Nanobody substitutions against a DUF433 protein

The target was a DUF433 domain-containing protein from Alienimonas: MSAPEVAGSAVIQVDPEILGGMPVFAGTRVPVDTLFVYLRKGYRVEDFCDHFPAVTAEQAGAVLEWTGRQLAAAA

The starting nanobody, numbered sequentially rather than by an antibody scheme: QVQLQESGGGLVQPGGSLRLSCAASGSTSSIHNMGWYRQAPGKQRELVAAISKRGNTEYADSVKGRFTISRDNAKNTVYLQMNSLKPEDTAVYYCTAGAVPLFITYWGQGTQVTVSS

Every structure, gain and loss described here is a computational estimate, not a measurement.

The first step changed binder Asn33 to Ile and Thr105 to Asn, and predicted affinity decreased relative to the starting design. Asn33, in CDR1, had hydrogen-bonded to the backbone of target Cys49 and Pro53, which an isoleucine side chain cannot do. Thr105, in CDR3, had rested against target Glu58 and bonded to it through its own backbone. The variant could not be placed reliably, so its new contacts were unknown.

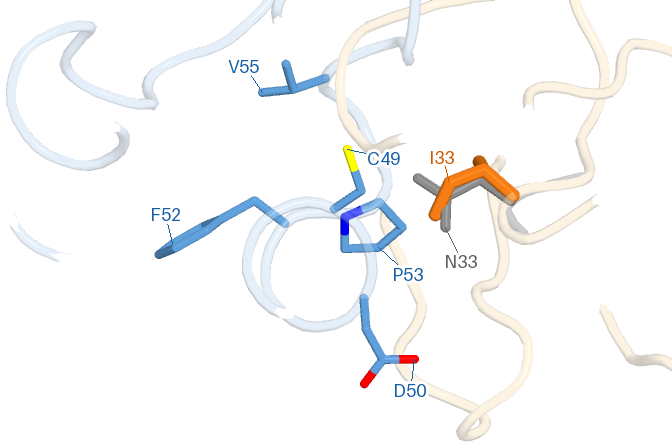
Binder Asn33 to Ile, overlaid on the earlier pose near target Cys49 and Pro53, with the old side chain gray, the new one orange and target residues blue. In every panel, a dashed line is a polar contact in that particular model; only those that persist from model to model count as bonds in the text.

Introduced into the parent (the best design so far, here still the original), Lys53 to Ile and Phe103 to Val produced a predicted loss in binding. Binder Lys53, in CDR2, had only grazed target Asp50, but Phe103 in CDR3 had spread across target Val45, Ala57, Gly61 and Leu64. Valine may have been too short to cover that nonpolar helical surface, though no dependable pose emerged to confirm it.

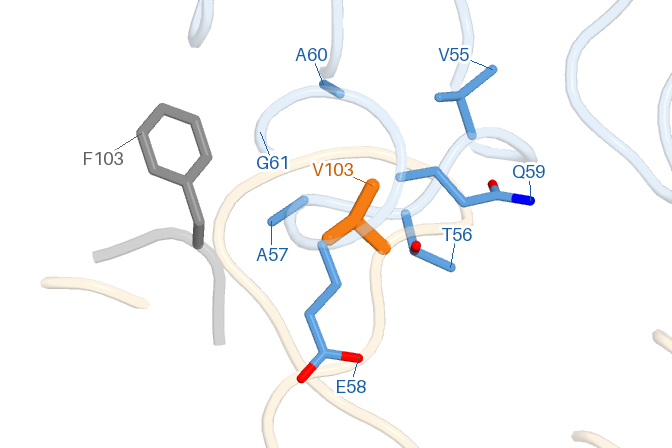
Binder Phe103 to Val, overlaid on the earlier pose near target Ala57 and Gly61.

With Ile51 to Phe and Arg54 to His introduced in CDR2, the binder's computed affinity fell. Ile51 had made marginal contact with target Pro53, while Arg54 had lain against target Asp50 and bonded to it through the binder's backbone. Histidine is shorter and mostly uncharged, so it may have suited that acidic neighbor less well. The modelled complex was too uncertain to tell.

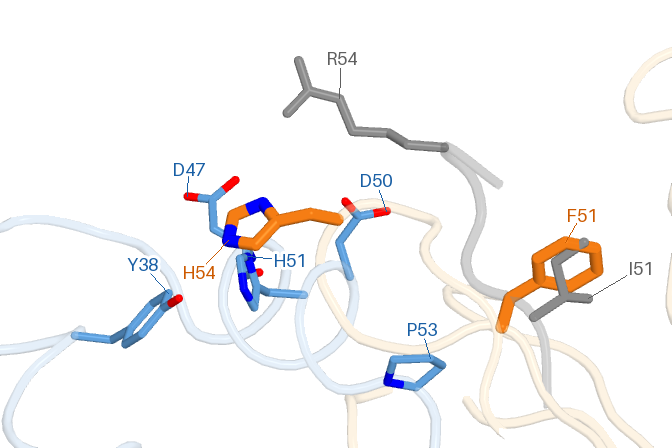
Binder Arg54 to His and Ile51 to Phe, overlaid on the earlier pose near target Asp50 and Pro53.

Next came Ile104 to Lys and Thr105 to Arg, which made the binder bind worse in the prediction. Ile104 had brushed target Ala57 and Glu58, beside Thr105's contact with that same glutamate. Positive charges might seem natural partners for an acid, but these long, flexible side chains yielded no trustworthy pose and thus no evidence of a salt bridge.

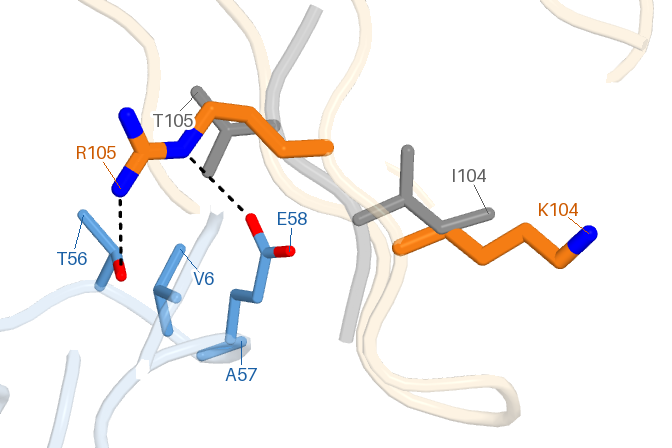
Binder Thr105 to Arg and Ile104 to Lys, beside target Thr56, Ala57 and Glu58.

Changing Val100 to Gly and Thr105 to Lys pushed predicted binding downward. Binder Val100, in CDR3, had sat against target Val45 and Glu46. Glycine removed that side chain and probably loosened the loop, while lysine again put a positive charge at position 105. The placement was unreliable, and either substitution could have been responsible.

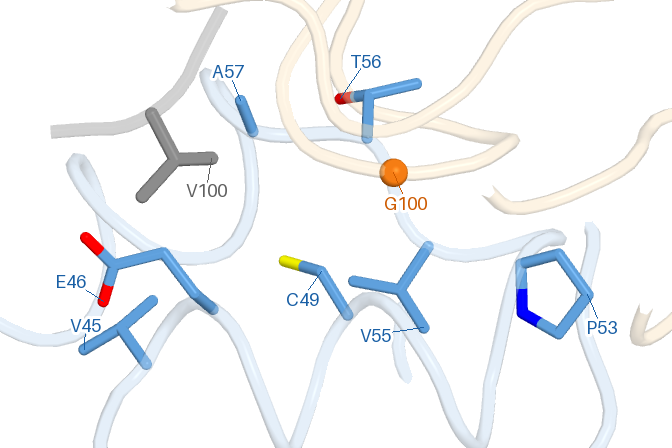
Binder Val100 to Gly, overlaid on the earlier pose near target Val45 and Glu46.

Following Pro101 to Ser and Thr105 to Leu, the binder's predicted affinity increased. Ser101, like the proline, stayed at the fringe of target Glu46. Leu105 kept the backbone hydrogen bond to target Glu58 and also reached Thr56, a plausible benefit of its longer side chain, though serine may have helped by freeing CDR3. Elsewhere, binder His32 gained contact with target Asp50, Asn33 let go of target Pro53, and Phe103 drew away from target Ala57. This design became the parent.

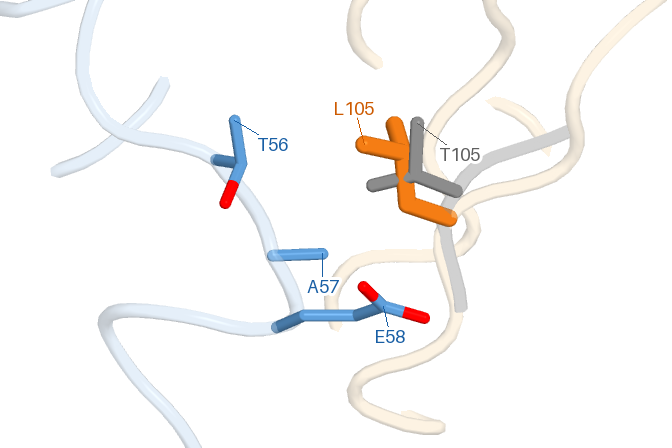
Binder Thr105 to Leu, beside target Thr56, Ala57 and Glu58.

Made in that parent, Asn33 to Leu and Ser101 to Phe produced a large loss in computed binding. Leucine could not reproduce Asn33's remaining hydrogen bond to the backbone of target Cys49, and phenylalanine added bulk where serine had scarcely met target Glu46. Either could have upset the fit, and no convincing complex was found.

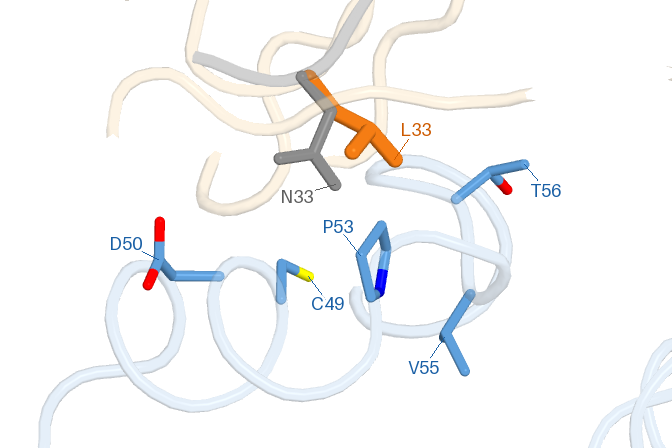
Binder Asn33 to Leu, overlaid on the earlier pose near target Cys49 and Pro53.

With His32 to Asn and Ala99 to Val introduced, modelled affinity rose. In CDR1, His32 had leaned on target Glu46 and Asp50, whereas Asn32 only skimmed Glu46. In CDR3, Val99 was as peripheral to target Ala57 as the alanine had been. Binder Asn33 traded its packing against target Cys49 for renewed contact with Pro53, keeping its hydrogen bond, and Phe103 lost touch with target Val45. These contacts did not explain the gain. Both substitutions were carried forward.

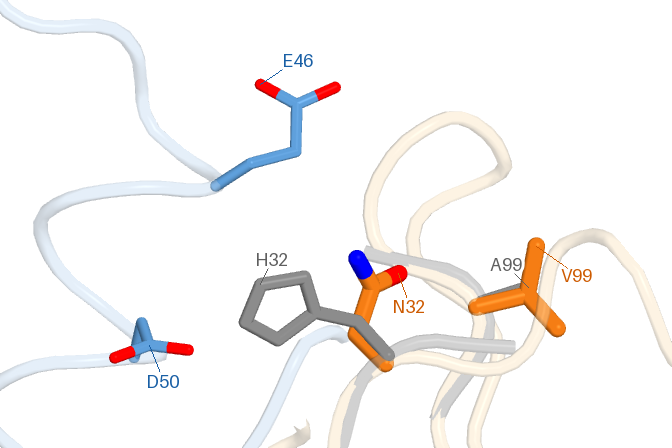
Binder His32 to Asn and Ala99 to Val, with target Glu46 and Asp50.

The pair Asn33 to Tyr and Leu105 to Asn was predicted to make the binder bind far worse. Tyr33 gave up target Cys49 and Pro53, instead meeting Thr56 and bonding to the backbone of Ala57. Asn105 retained leucine's contacts and added hydrogen bonds to the backbone of target Ala57 and Glu58. Since position 105 lost no contacts, the break with Cys49 and Pro53 looked the likelier cause.

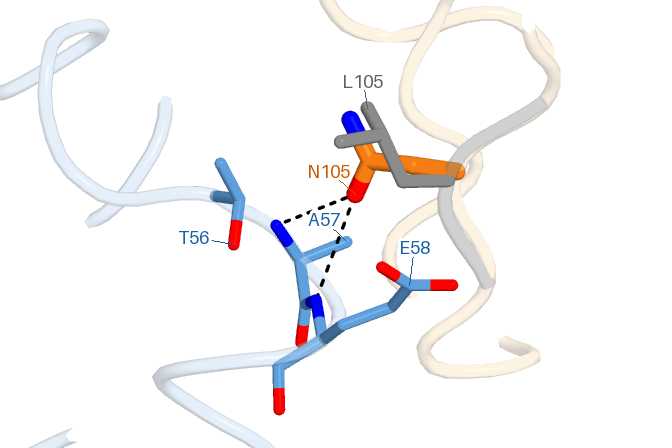
Binder Leu105 to Asn, beside target Thr56, Ala57 and Glu58.

Changing Asn32 to Ser and Asn33 to Asp sent predicted binding sharply downward, leaving the pose unresolved. Binder Asn32 had been only lightly involved with target Glu46. At position 33, aspartate kept asparagine's shape but lacked the amide that can donate a hydrogen bond to target Cys49's backbone. It also brought negative charge near target Asp50, so even this modest swap was probably a poor match.

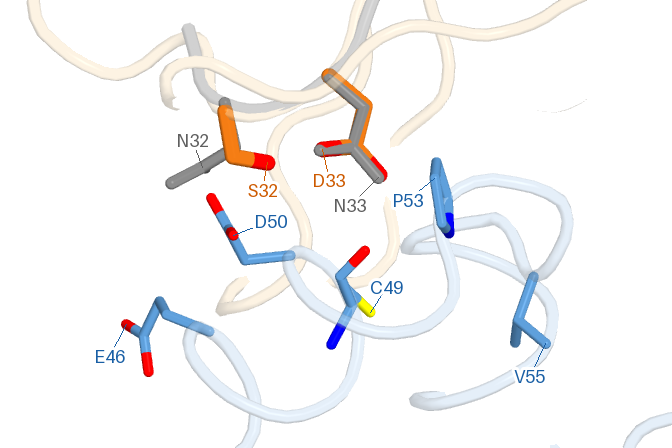
Binder Asn33 to Asp and Asn32 to Ser, overlaid on the earlier pose near target Glu46, Cys49 and Asp50.

After Phe103 to Ser and Leu105 to Phe, computed affinity decreased against the parent. Binder Phe103 had covered target Gly61 and Leu64, but the small, polar serine no longer reached Leu64 and only grazed Ala57, Glu58 and Gly61. Phe105 preserved leucine's contacts with target Thr56 and Glu58, including the backbone hydrogen bond. That suggested the cost lay in uncovering the helix.

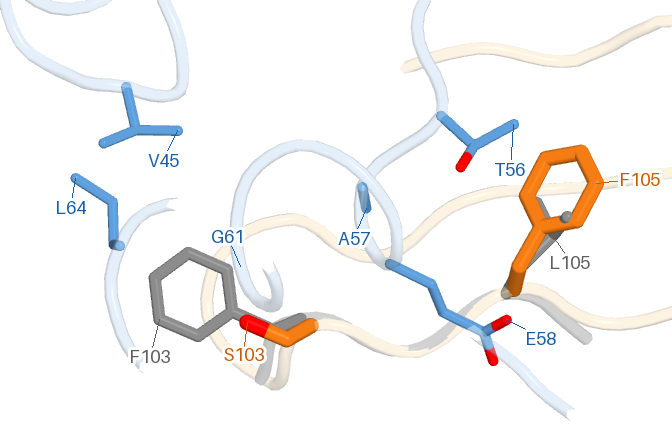
Binder Phe103 to Ser and Leu105 to Phe, with target Thr56, Glu58, Gly61 and Leu64.

Introduced together, binder Glu58 to Leu and Ser101 to Asp produced a steep predicted loss. The binder's own Glu58, in CDR2, had rested on target Ala54, which leucine might be expected to suit. Asp101, however, placed an acid where serine had bordered target Glu46. Repulsion was a possible explanation, but without a credible pose the two effects could not be separated.

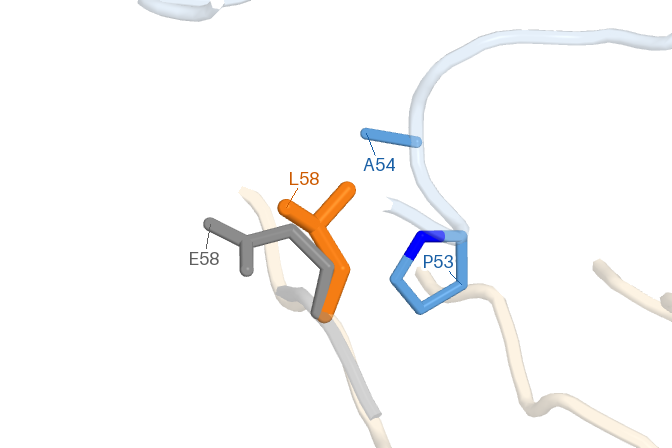
Binder Glu58 to Leu, overlaid on the earlier pose near target Pro53 and Ala54.

With Phe103 to Met and Leu105 to Lys introduced, the binder's modelled affinity fell a long way. Methionine is nonpolar but lacks the flat, rigid face that Phe103 had presented to target Gly61 and Leu64. Lysine put charge where leucine had nestled against target Thr56 and Glu58. As with the earlier basic residues at position 105, the complex could not be modelled with confidence.

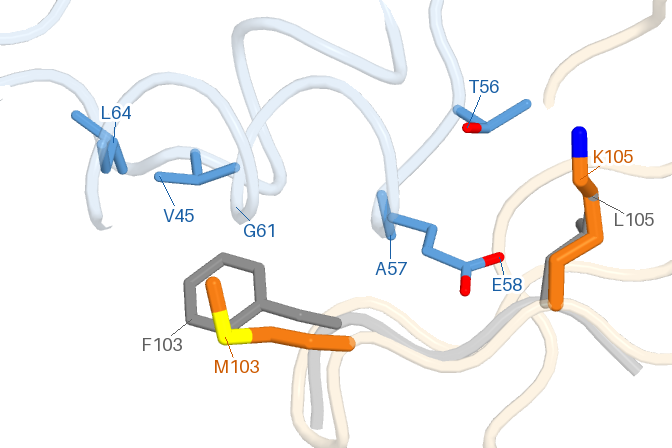
Binder Phe103 to Met and Leu105 to Lys, with target Thr56, Glu58, Gly61 and Leu64.

Substituting binder Asn33 to Met and Glu58 to Trp made predicted binding much worse, with no settled placement. Methionine could not supply the asparagine's hydrogen bond to target Cys49, continuing the pattern at position 33. Tryptophan may also have been too large for the spot beside target Ala54, although this pairing could not show that.

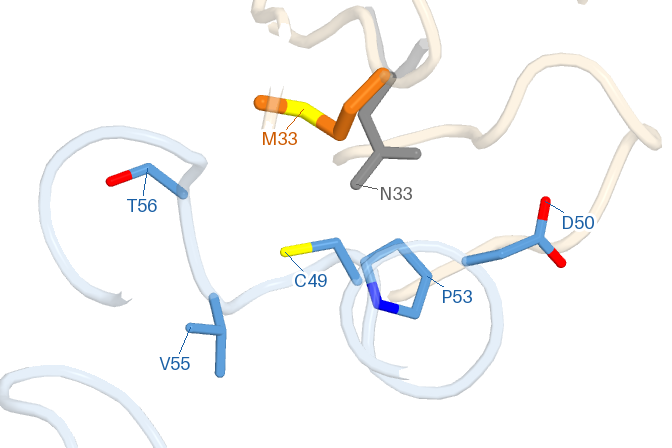
Binder Asn33 to Met, overlaid on the earlier pose near target Cys49 and Pro53.

Changing binder Glu58 to Phe and Leu105 to Asn pushed predicted binding upward. Phe58 kept the contact with target Ala54, offering its methyl group a nonpolar ring in place of an acid. Asn105 held on to target Thr56 and Glu58 and again added hydrogen bonds to the backbone of Ala57 and Glu58. Asn105 had appeared in two losing designs, but both had also replaced Asn33, which was intact here. Neither substitution could take sole credit, and both entered the new parent.

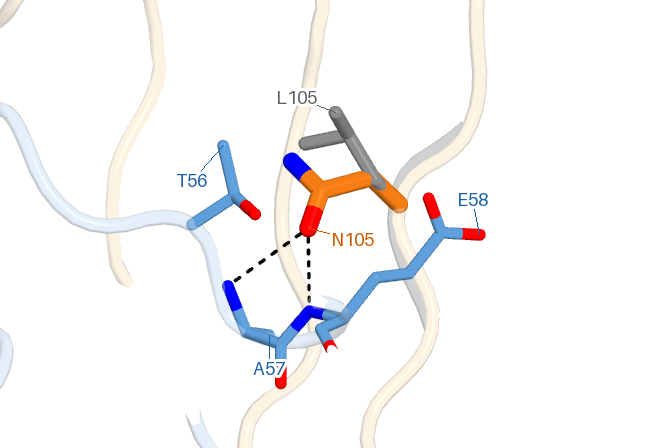
Binder Leu105 to Asn, with target Thr56, Ala57 and Glu58.

Following Ser52 to Ile and Asn105 to Thr, computed affinity decreased greatly. Binder Ser52, in CDR2, had hydrogen-bonded to target Asp50, and isoleucine replaced its hydroxyl with nonpolar bulk beside a charged group. Threonine removed the amide that had reached the backbone of target Ala57 and Glu58. Both ends of the interface probably suffered, though the resulting pose was too doubtful to inspect.

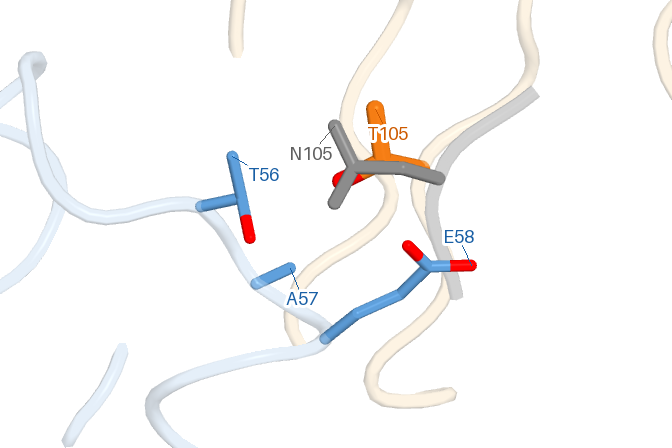
Binder Asn105 to Thr, beside target Thr56, Ala57 and Glu58.

Made in the parent, Phe58 to Ser and Phe103 to Val produced a large loss in predicted binding. The binder gave up the ring over target Ala54 and the ring over target Gly61 and Leu64. The smaller replacements presumably buried less nonpolar surface, and once again a design carrying Val103 found no reliable position on the target.

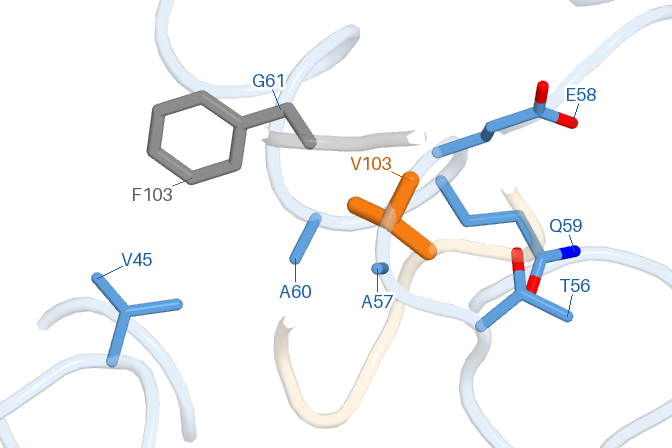
Binder Phe103 to Val, overlaid on the earlier pose near target Val45, Ala57 and Gly61.

With Asn33 to His and Ser52 to Lys introduced, modelled affinity fell steeply. Histidine can donate a hydrogen bond, but its ring may not have matched the geometry with which Asn33 met target Cys49. Lysine complemented target Asp50 in charge yet was much longer than the serine that had bonded to it. An uncertain pose left both explanations tentative.

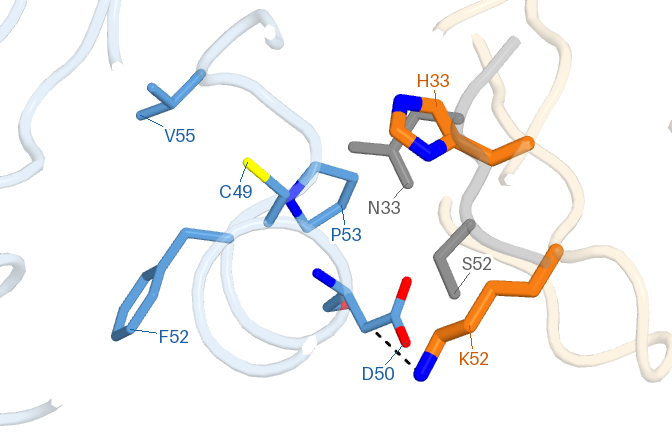
Binder Ser52 to Lys and Asn33 to His, with target Cys49, Asp50 and Pro53.

The combination of Phe58 to Asp and Asn105 to Thr was predicted to make the binder bind far worse. Asp58 still touched target Ala54, but with a charged group in place of a ring. Thr105 kept only its packing against target Glu58, losing Thr56 and the hydrogen bonds to Ala57 and Glu58. Both changes plausibly contributed, and the parent was retained.

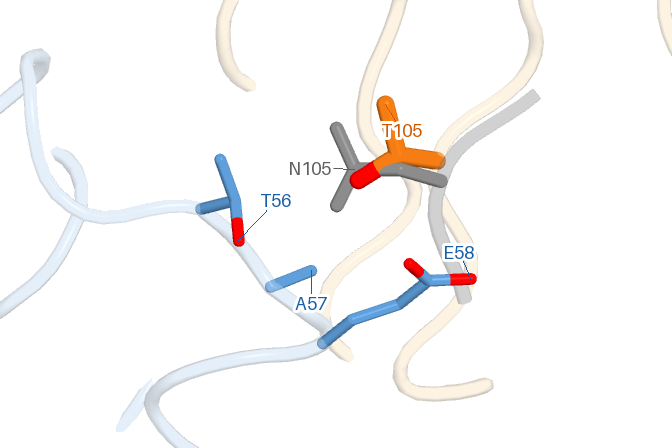
Binder Asn105 to Thr, with target Thr56, Ala57 and Glu58.

The best design overall carried His32 to Asn, Glu58 to Phe, Ala99 to Val, Pro101 to Ser and Thr105 to Asn. It was predicted to bind far better than the starting nanobody, with a confidently modelled interface.

Its sequence was: QVQLQESGGGLVQPGGSLRLSCAASGSTSSINNMGWYRQAPGKQRELVAAISKRGNTFYADSVKGRFTISRDNAKNTVYLQMNSLKPEDTAVYYCTAGVVSLFINYWGQGTQVTVSS

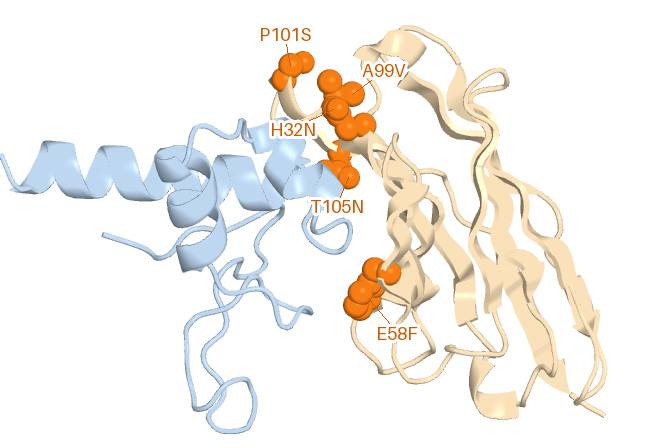
The whole final complex, with the target pale blue, the binder pale orange and side chains that differ from the start as orange spheres.

For this target, the predictions favor short polar side chains at the hydrogen-bonding sites. Binder Asn33 bonded to the backbone of target Cys49, and every design that replaced it fared worse. Binder Ser52 and Asn56, together with the backbone of Arg54, held target Asp50. At binder position 105, leucine and asparagine each featured in a gain, and asparagine also reached the backbone of target Ala57 and Glu58.

Around these sites, the predictions favor nonpolar cover: binder Phe103 over target Gly61 and Leu64, Val100 against target Val45, Glu46, Cys49 and Ala57, Ala50 against target Pro53, and Phe58 with framework Leu47 against target Ala54. They argue against replacing Asn33 or Phe103, enlarging Ser52, stripping Val100 to glycine, or putting acids at binder positions 58 and 101. Despite the target's nearby acids, lysine or arginine at binder positions 52, 104 and 105 appeared only in losing designs. Because every step changed two residues, these preferences remain inferences about the individual positions.